# Side chains at the interface of a minibinder and a Treponema Hpt domain

Target, an Hpt domain protein from Treponema: MDDTDGKILDSEKGLSLVDNDGELYRLLLDTFLSDAKFDPESFGKLVSAGNRDGAASYIHALKGAGRQIGAERLAAAGQRLEDVLRGKAGGNVAALAGKVLTEYELASEAVRNFRL

Starting minibinder, 86 residues: SPEEAFEEFLQDLYGLAREALRRLRSGEGFTEEDFERSREIVEQLRDFFAQIFPDDEEIIERGEEATAMAFRLLRRILERSRAARA

Here is the predicted structure of the unmutated complex.
Amino acid sequence: MDDTDGKILDSEKGLSLVDNDGELYRLLLDTFLSDAKFDPESFGKLVSAGNRDGAASYIHALKGAGRQIGAERLAAAGQRLEDVLRGKAGGNVAALAGKVLTEYELASEAVRNFRL
Amino acid sequence: SPEEAFEEFLQDLYGLAREALRRLRSGEGFTEEDFERSREIVEQLRDFFAQIFPDDEEIIERGEEATAMAFRLLRRILERSRAARA
Repeated sequence: MDDTDGKILDSEKGLSLVDNDGELYRLLLDTFLSDAKFDPESFGKLVSAGNRDGAASYIHALKGAGRQIGAERLAAAGQRLEDVLRGKAGGNVAALAGKVLTEYELASEAVRNFRL
Repeated sequence: SPEEAFEEFLQDLYGLAREALRRLRSGEGFTEEDFERSREIVEQLRDFFAQIFPDDEEIIERGEEATAMAFRLLRRILERSRAARA
């Protein structure tokens, strides 16, 4: 299955980015949950308005936040959607956004269940 | 190397957040003035790092991603400090 390529939350990688500081990593995860949300309605409004640059920037921010915590699948899904929105690749925007939503929900659940 | 410079950049960047968190936990507090000074340093670190590898789009993107998260972390620590003062 394509959605099993990579880890939902690679906490070892995420910890390494913050020099294995567990308390800082917990705060980073909490920041992800509060600030790096994917709202499909907000995203859809950008797309339907023809604002591809705005939609790409929205996904870029989510992709980056995911990468910083070790949410590798979310970051990969975000990268694919961003590439299409920026004209670097072909693809179905609605289908790719659905994949991002699924991966965001999986990553968010993994973060909520993560224990040091 | 770019990888070594990126690791140093991350250490500096998240070192600011680690110090802010230490101040919050010790009761010293992390004020609006502290946040503004930290923000200025983060921007200087970001700008310096981007100048080292001007043609490496991937490493620049990674630096920007880390910077954005560091700002969010620092703001969250500031908010916790405000709540502790209430």

The target's site was mostly helical, with a hydrophobic patch (Leu17, Val18, Leu24, Leu27, Leu28), acidic residues (Asp21, Glu23, Asp30, Asp35) and a basic pair (Lys63, Arg67). The binder met it with helices 1 and 3.

All structures and outcomes here were computed, and none was tested experimentally. Each mutant was compared with the parent sequence, meaning the best design up to that point. Swaps always refer to the binder.

## 1. R18Y/R72Y/R76L

Binder Arg18 had paired with target Asp21, Arg72 had touched target Thr31 and Asp35, and Arg76 had reached target Leu27, Thr31 and Ser34. The swaps pushed predicted binding sharply downward. No reliable binding arrangement emerged, perhaps because three positive charges facing an acidic surface vanished together.

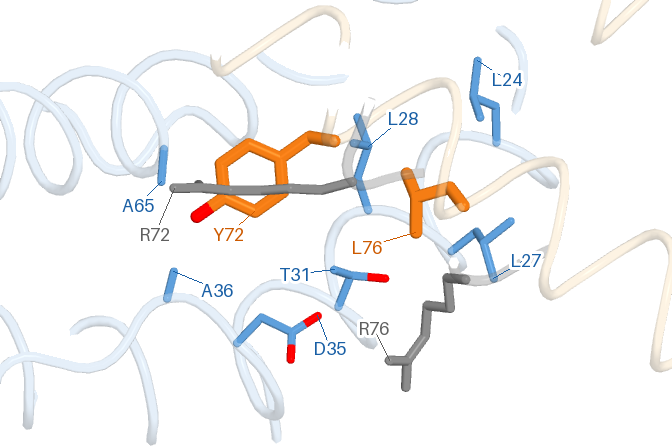
R76L and R72Y near target Leu27, Thr31 and Asp35, with old side chains gray, new ones orange and target residues blue. Throughout, dashed lines are the polar contacts of just the one model drawn; the text follows the consensus of the predictions, so the two can differ.

## 2. E65K/L73V

Binder Glu65 had touched target Gly64 and formed a salt bridge with Arg67, while binder Leu73 lay against target Leu24, Leu27 and Leu28. Modelled in complex, this mutant seemed a weaker binder. Lys65 shifted to target His60 and Ala61, and Val73 lost target Leu24. Reversing a charge beside the basic pair was a plausible cause.

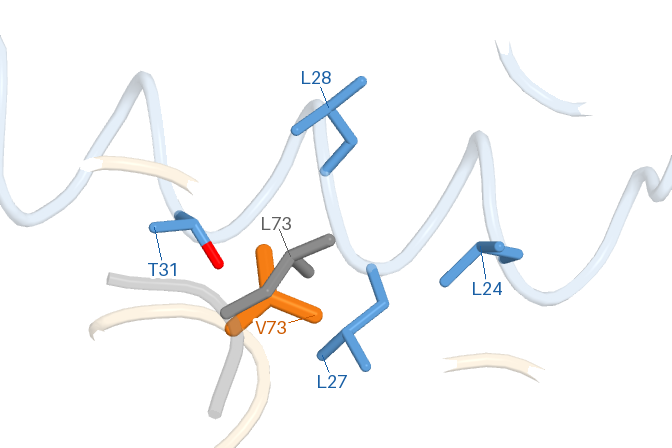
L73V beside target Leu24, Leu27 and Leu28.

## 3. L21M/E61Q/R76V

Binder Leu21 had touched target Glu23, Glu61 had met target His60 and Lys63, and Arg76 had contacted target Leu27, Thr31 and Ser34. Following these swaps, the binder was expected to hold less tightly. Gln61 traded a salt bridge for hydrogen bonds to target His60 and Lys63. Val76 kept only target Leu27, which Met21 grazed. The lost polar contacts may have outweighed the new ones.

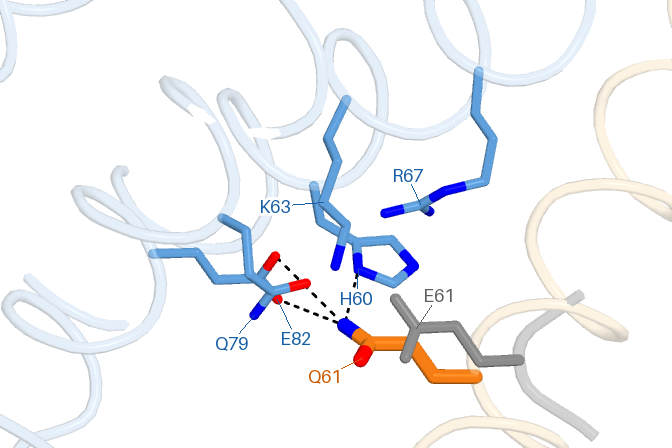
E61Q near target His60, Lys63 and Glu82.

## 4. L21A/E65R

Binder Leu21 had rested on target Glu23, and Glu65 had paired with target Arg67. Compared with the parent sequence, the mutant was predicted to reduce affinity greatly. It could not be placed with confidence. Repulsion from the basic pair again seemed likely, although the effect of L21A could not be separated.

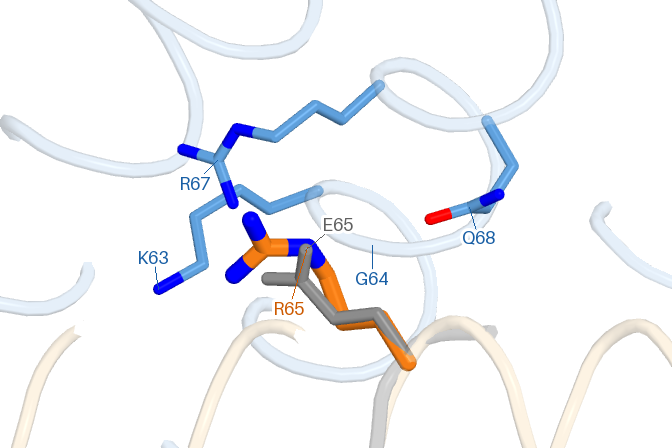
E65R, laid onto the parent's pose, near target Lys63 and Arg67.

## 5. E7F/R80L

Binder Glu7 had made no steady contact, and Arg80 had formed a salt bridge with target Asp30. When both swaps were applied, computed binding went up, and this became the parent sequence. Phe7 brushed target Ser16 and Asp19, and Leu80 brushed target Leu27. Binder Arg18 and Leu21 gained packing against target Asp21 and Leu27, respectively. These modest changes did not clearly explain the gain.

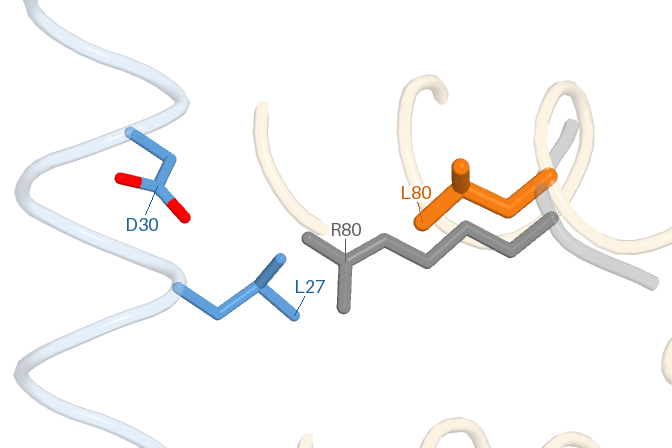
R80L near target Leu27 and Asp30.

## 6. L10V/Y14T/I77K

Binder Leu10 had touched target Leu17, and Ile77 target Leu27. Binder Tyr14 had covered target Leu17, Val18 and Leu24 while hydrogen bonding to Gln68. The swaps drove predicted binding far downward. No dependable complex formed, possibly because shorter side chains and a new charge suited the hydrophobic patch poorly.

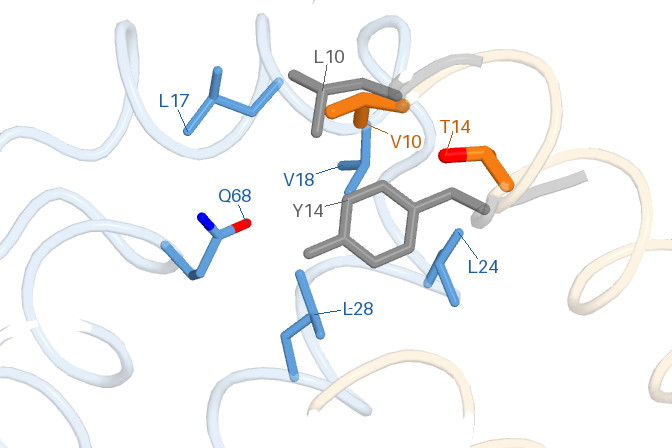
Y14T and L10V near target Leu17, Val18 and Gln68.

## 7. A17L/M69I/R72A

Binder Ala17 had grazed target Leu24, Met69 had nestled among target Leu28, Thr31, Phe32, Ala65 and Gln68, and Arg72 had touched target Asp35. The modelled mutant appeared a much weaker binder. Ile69 retained only target Ala65 and Gln68, while binder Leu17 and Ala72 made glancing contacts. Branched isoleucine perhaps could not reach where flexible methionine had.

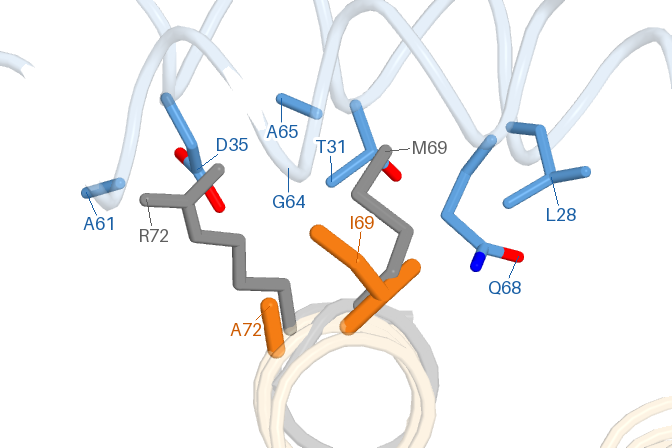
M69I and R72A near target Leu28, Thr31, Asp35 and Gln68.

## 8. R72A

Binder Arg72, which lay against target Asp35, was now swapped alone. The binder was expected to hold about as tightly as the parent sequence, which was retained. Ala72 only skimmed target Thr31 and Asp35. This arginine therefore seemed dispensable, pointing to A17L, M69I or the combination as the previous mutant's problem.

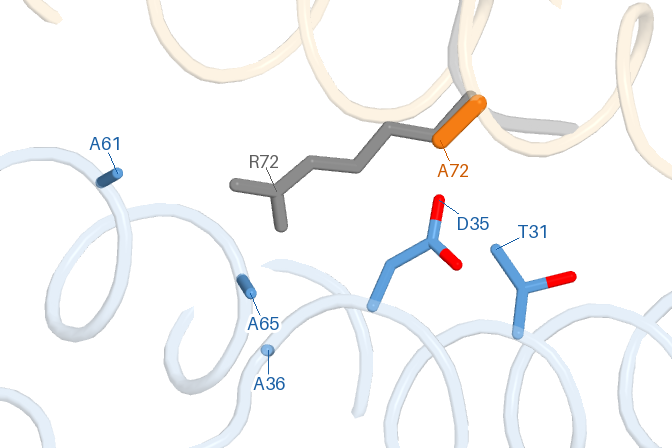
R72A near target Thr31 and Asp35.

## 9. E61L/R62Y/R76Y

Binder Glu61 had paired with target Lys63, Arg62 had grazed target Gln68, and Arg76 had contacted target Asp30, Thr31 and Ser34. The swaps were predicted to reduce affinity. Leu61 rested on target His60, Tyr62 on target Arg67, and Tyr76 on target Leu27 and Asp30. This packing apparently did not repay the lost salt bridge and hydrogen bond.

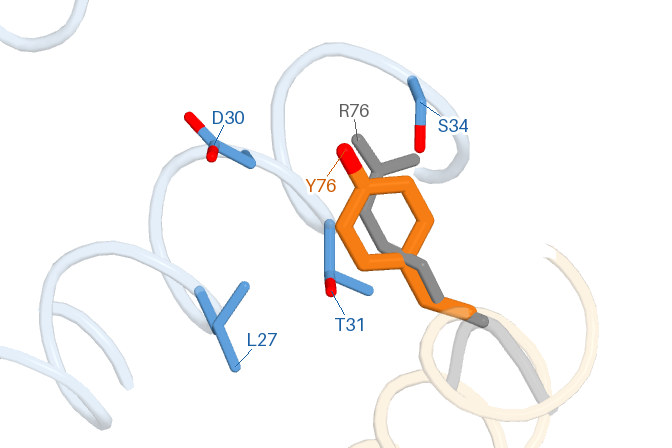
R76Y near target Leu27, Asp30 and Ser34.

## 10. L10F/A17H/L80F

Binder Leu10 had leaned on target Leu17, while binder Ala17 and Leu80 had skimmed target Leu24 and Leu27, respectively. With the swaps applied, computed binding fell steeply. No trustworthy pose remained. All three side chains grew, so crowding was a reasonable guess.

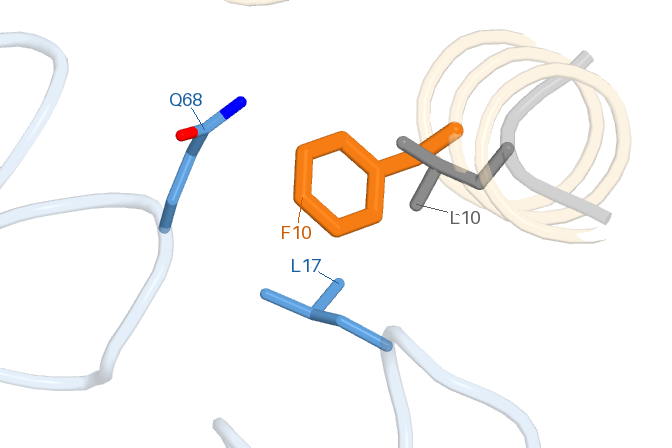
L10F near target Leu17 and Gln68.

## 11. L73W/R76K/L80V

Binder Leu73 had sat against target Leu24, Leu27 and Leu28, Arg76 had met target Asp30, Thr31 and Ser34, and Leu80 had grazed target Leu27. The swaps sent predicted binding far downward. The complex became uncertain. Tryptophan may have been too bulky for the target's leucines, though it was not tested alone.

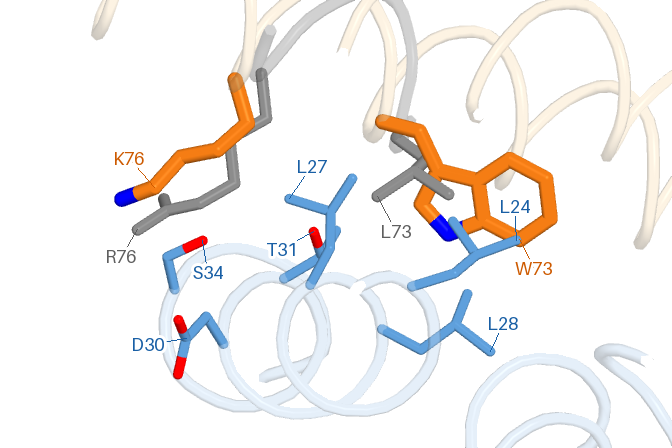
L73W and R76K near target Leu24, Leu27, Leu28 and Asp30.

## 12. L10I/A17W

Binder Leu10 had contacted target Leu17, and binder Ala17 had just reached target Leu24. In the model, this mutant looked a far weaker binder. It found no convincing placement. Every enlargement of binder Ala17 had accompanied a large loss, suggesting little room there, but each came with other swaps.

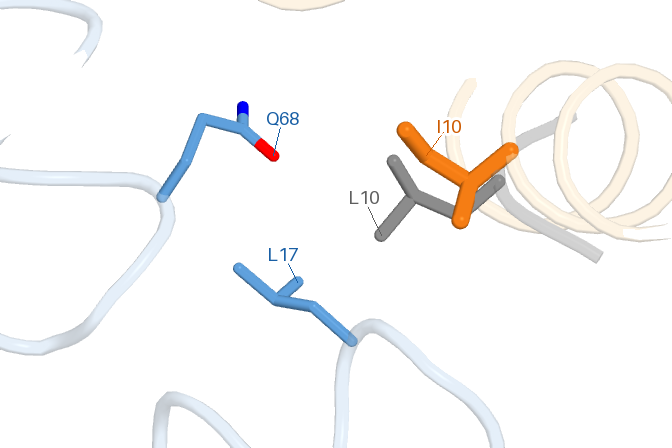
L10I near target Leu17 and Gln68.

## 13. L73A

Binder Leu73 had touched target Leu24, Leu27 and Leu28. Following this swap, the binder was predicted to hold much more tightly, and it became the parent sequence. Ala73 kept only target Leu27, but binder Tyr14 gained target Leu28. The small side chain may have let its neighbours settle better onto the patch, despite making fewer contacts itself.

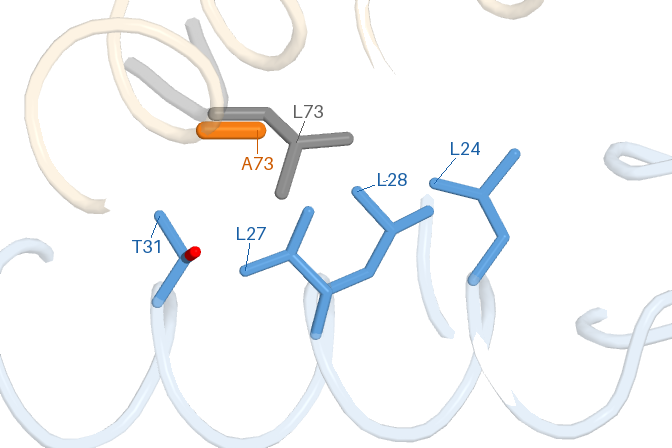
L73A beside target Leu24, Leu27 and Leu28.

## 14. F6L/L10A/R76H

Binder Phe6 had lacked a steady contact, Leu10 had touched target Leu17, and Arg76 had lain across target Leu27, Asp30 and Thr31. The swaps were predicted to enhance affinity, and all were carried forward.

His76 hydrogen bonded to target Thr31 and still touched Leu27 and Asp30 beside it. Leu6 had no steady partner, and Ala10 only grazed target Leu17. Meanwhile, binder Phe7 settled onto target Ser16 and Leu17, and Gln11 bonded to the target's Ser16 backbone. Alanine possibly made room for these neighbours, but no single swap could be credited.

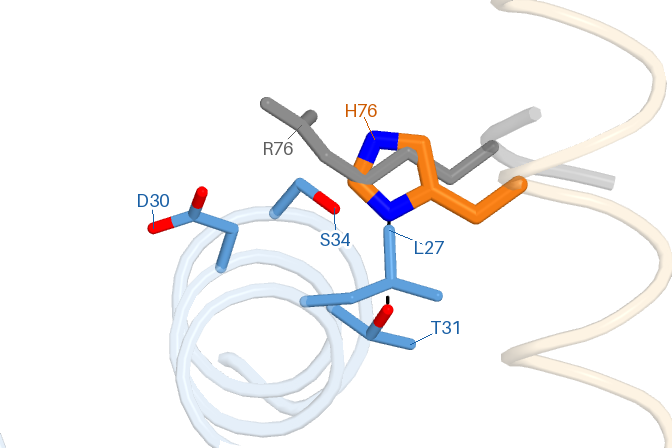
R76H near target Leu27, Asp30 and Thr31.

## 15. R25T/E65D

Binder Arg25 had formed a salt bridge with target Glu23, and Glu65 with both target Lys63 and Arg67. When the swaps were applied, computed binding went down. Thr25 made no steady contact, and Asp65 kept target Gly64 and Arg67 but lost Lys63. Reach, as well as charge, probably mattered.

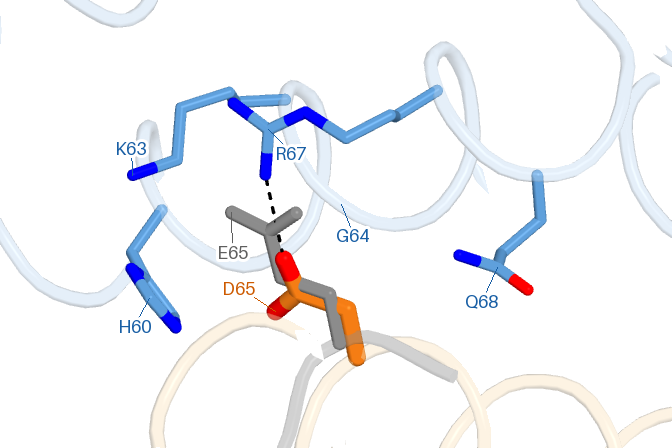
E65D near target Lys63, Gly64 and Arg67.

## 16. I60V

Binder Ile60 had made no lasting contact with the target. The swap left predicted binding basically unmoved and was not kept. Val60 also lacked a partner, which probably explained the indifference.

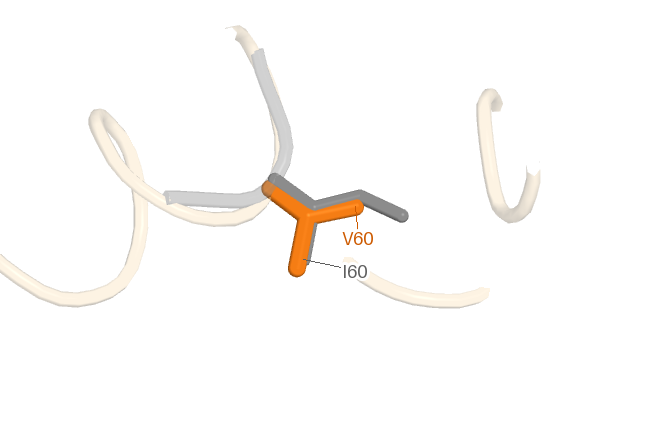
I60V, with no target residue close enough to draw.

## 17. Q11F

Binder Gln11 had touched target Leu17 and hydrogen bonded to the target's Ser16 backbone. Modelled in complex, the mutant seemed a much weaker binder. Phe11 lay against target Asp19, while binder Arg18 lost its bond to the target's Val18 backbone and Arg72 lost target Asp35. A ring unable to replace the amide's hydrogen bond may have unsettled the wider interface.

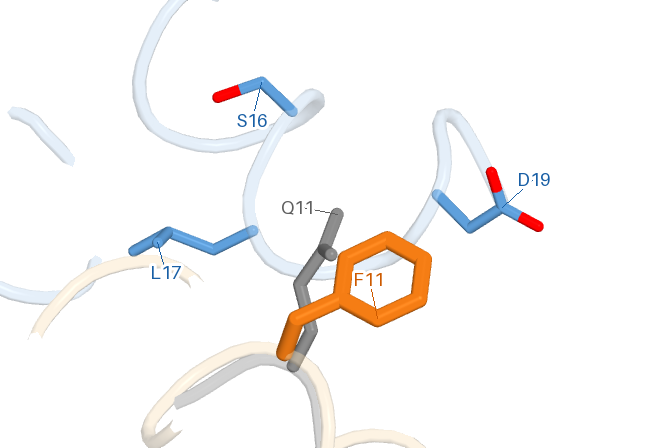
Q11F near target Ser16, Leu17 and Asp19.

## 18. E64D

Binder Glu64 had hydrogen bonded to target His60. After the swap, the binder was expected to hold about as tightly as the parent sequence, which stayed in place. The shorter Asp64 made no steady contact, suggesting that this bond contributed little.

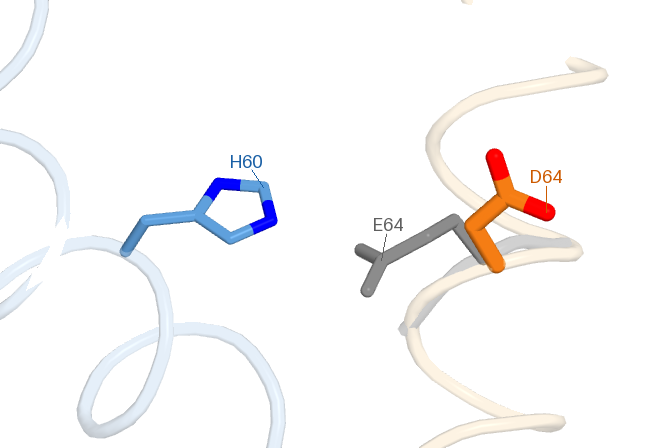
E64D near target His60.

## What the target wanted

The best design was mutant 14, carrying F6L/E7F/L10A/L73A/R76H/R80L. It was predicted to bind far better than the start, with a confidently modelled interface.

Final sequence: SPEEALFEFAQDLYGLAREALRRLRSGEGFTEEDFERSREIVEQLRDFFAQIFPDDEEIIERGEEATAMAFRALRHILELSRAARA

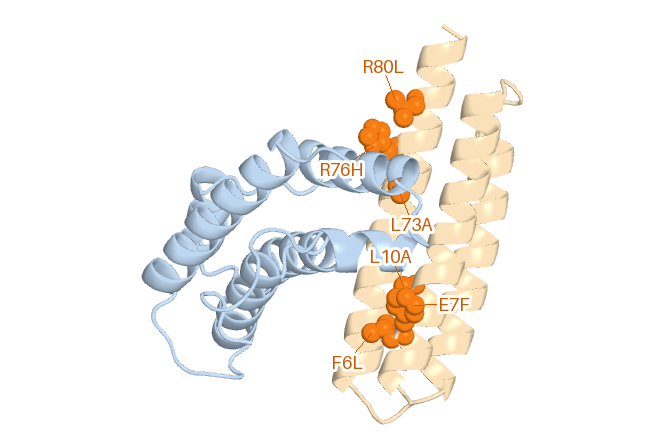
The final complex, with the target pale blue, the binder pale orange and side chains that differ from the start as orange spheres.

The predictions favored covering the hydrophobic patch without crowding it. Binder Phe7, Tyr14, Leu21, Met69 and Ile77 supplied the packing, beside alanines at binder positions 10, 17 and 73. Of these, only Ala73 had its benefit shown by a lone swap.

Around the patch, they favored complementary polar groups: binder Arg18 and Arg25 facing target Asp21 and Glu23, and binder Glu61 and Glu65 facing the basic pair. Binder Gln11 supplied an amide for the target backbone, and His76 a hydrogen bond to target Thr31. Binder positions 60, 64 and 72 tolerated the smaller residues tried.

The predictions argued most directly against phenylalanine at binder position 11. From combined swaps, and so less certainly, they also discouraged positive charge at 65, removal of the acid at 61, bulk at 17 or 73, and shorter branched replacements for Tyr14 or Met69.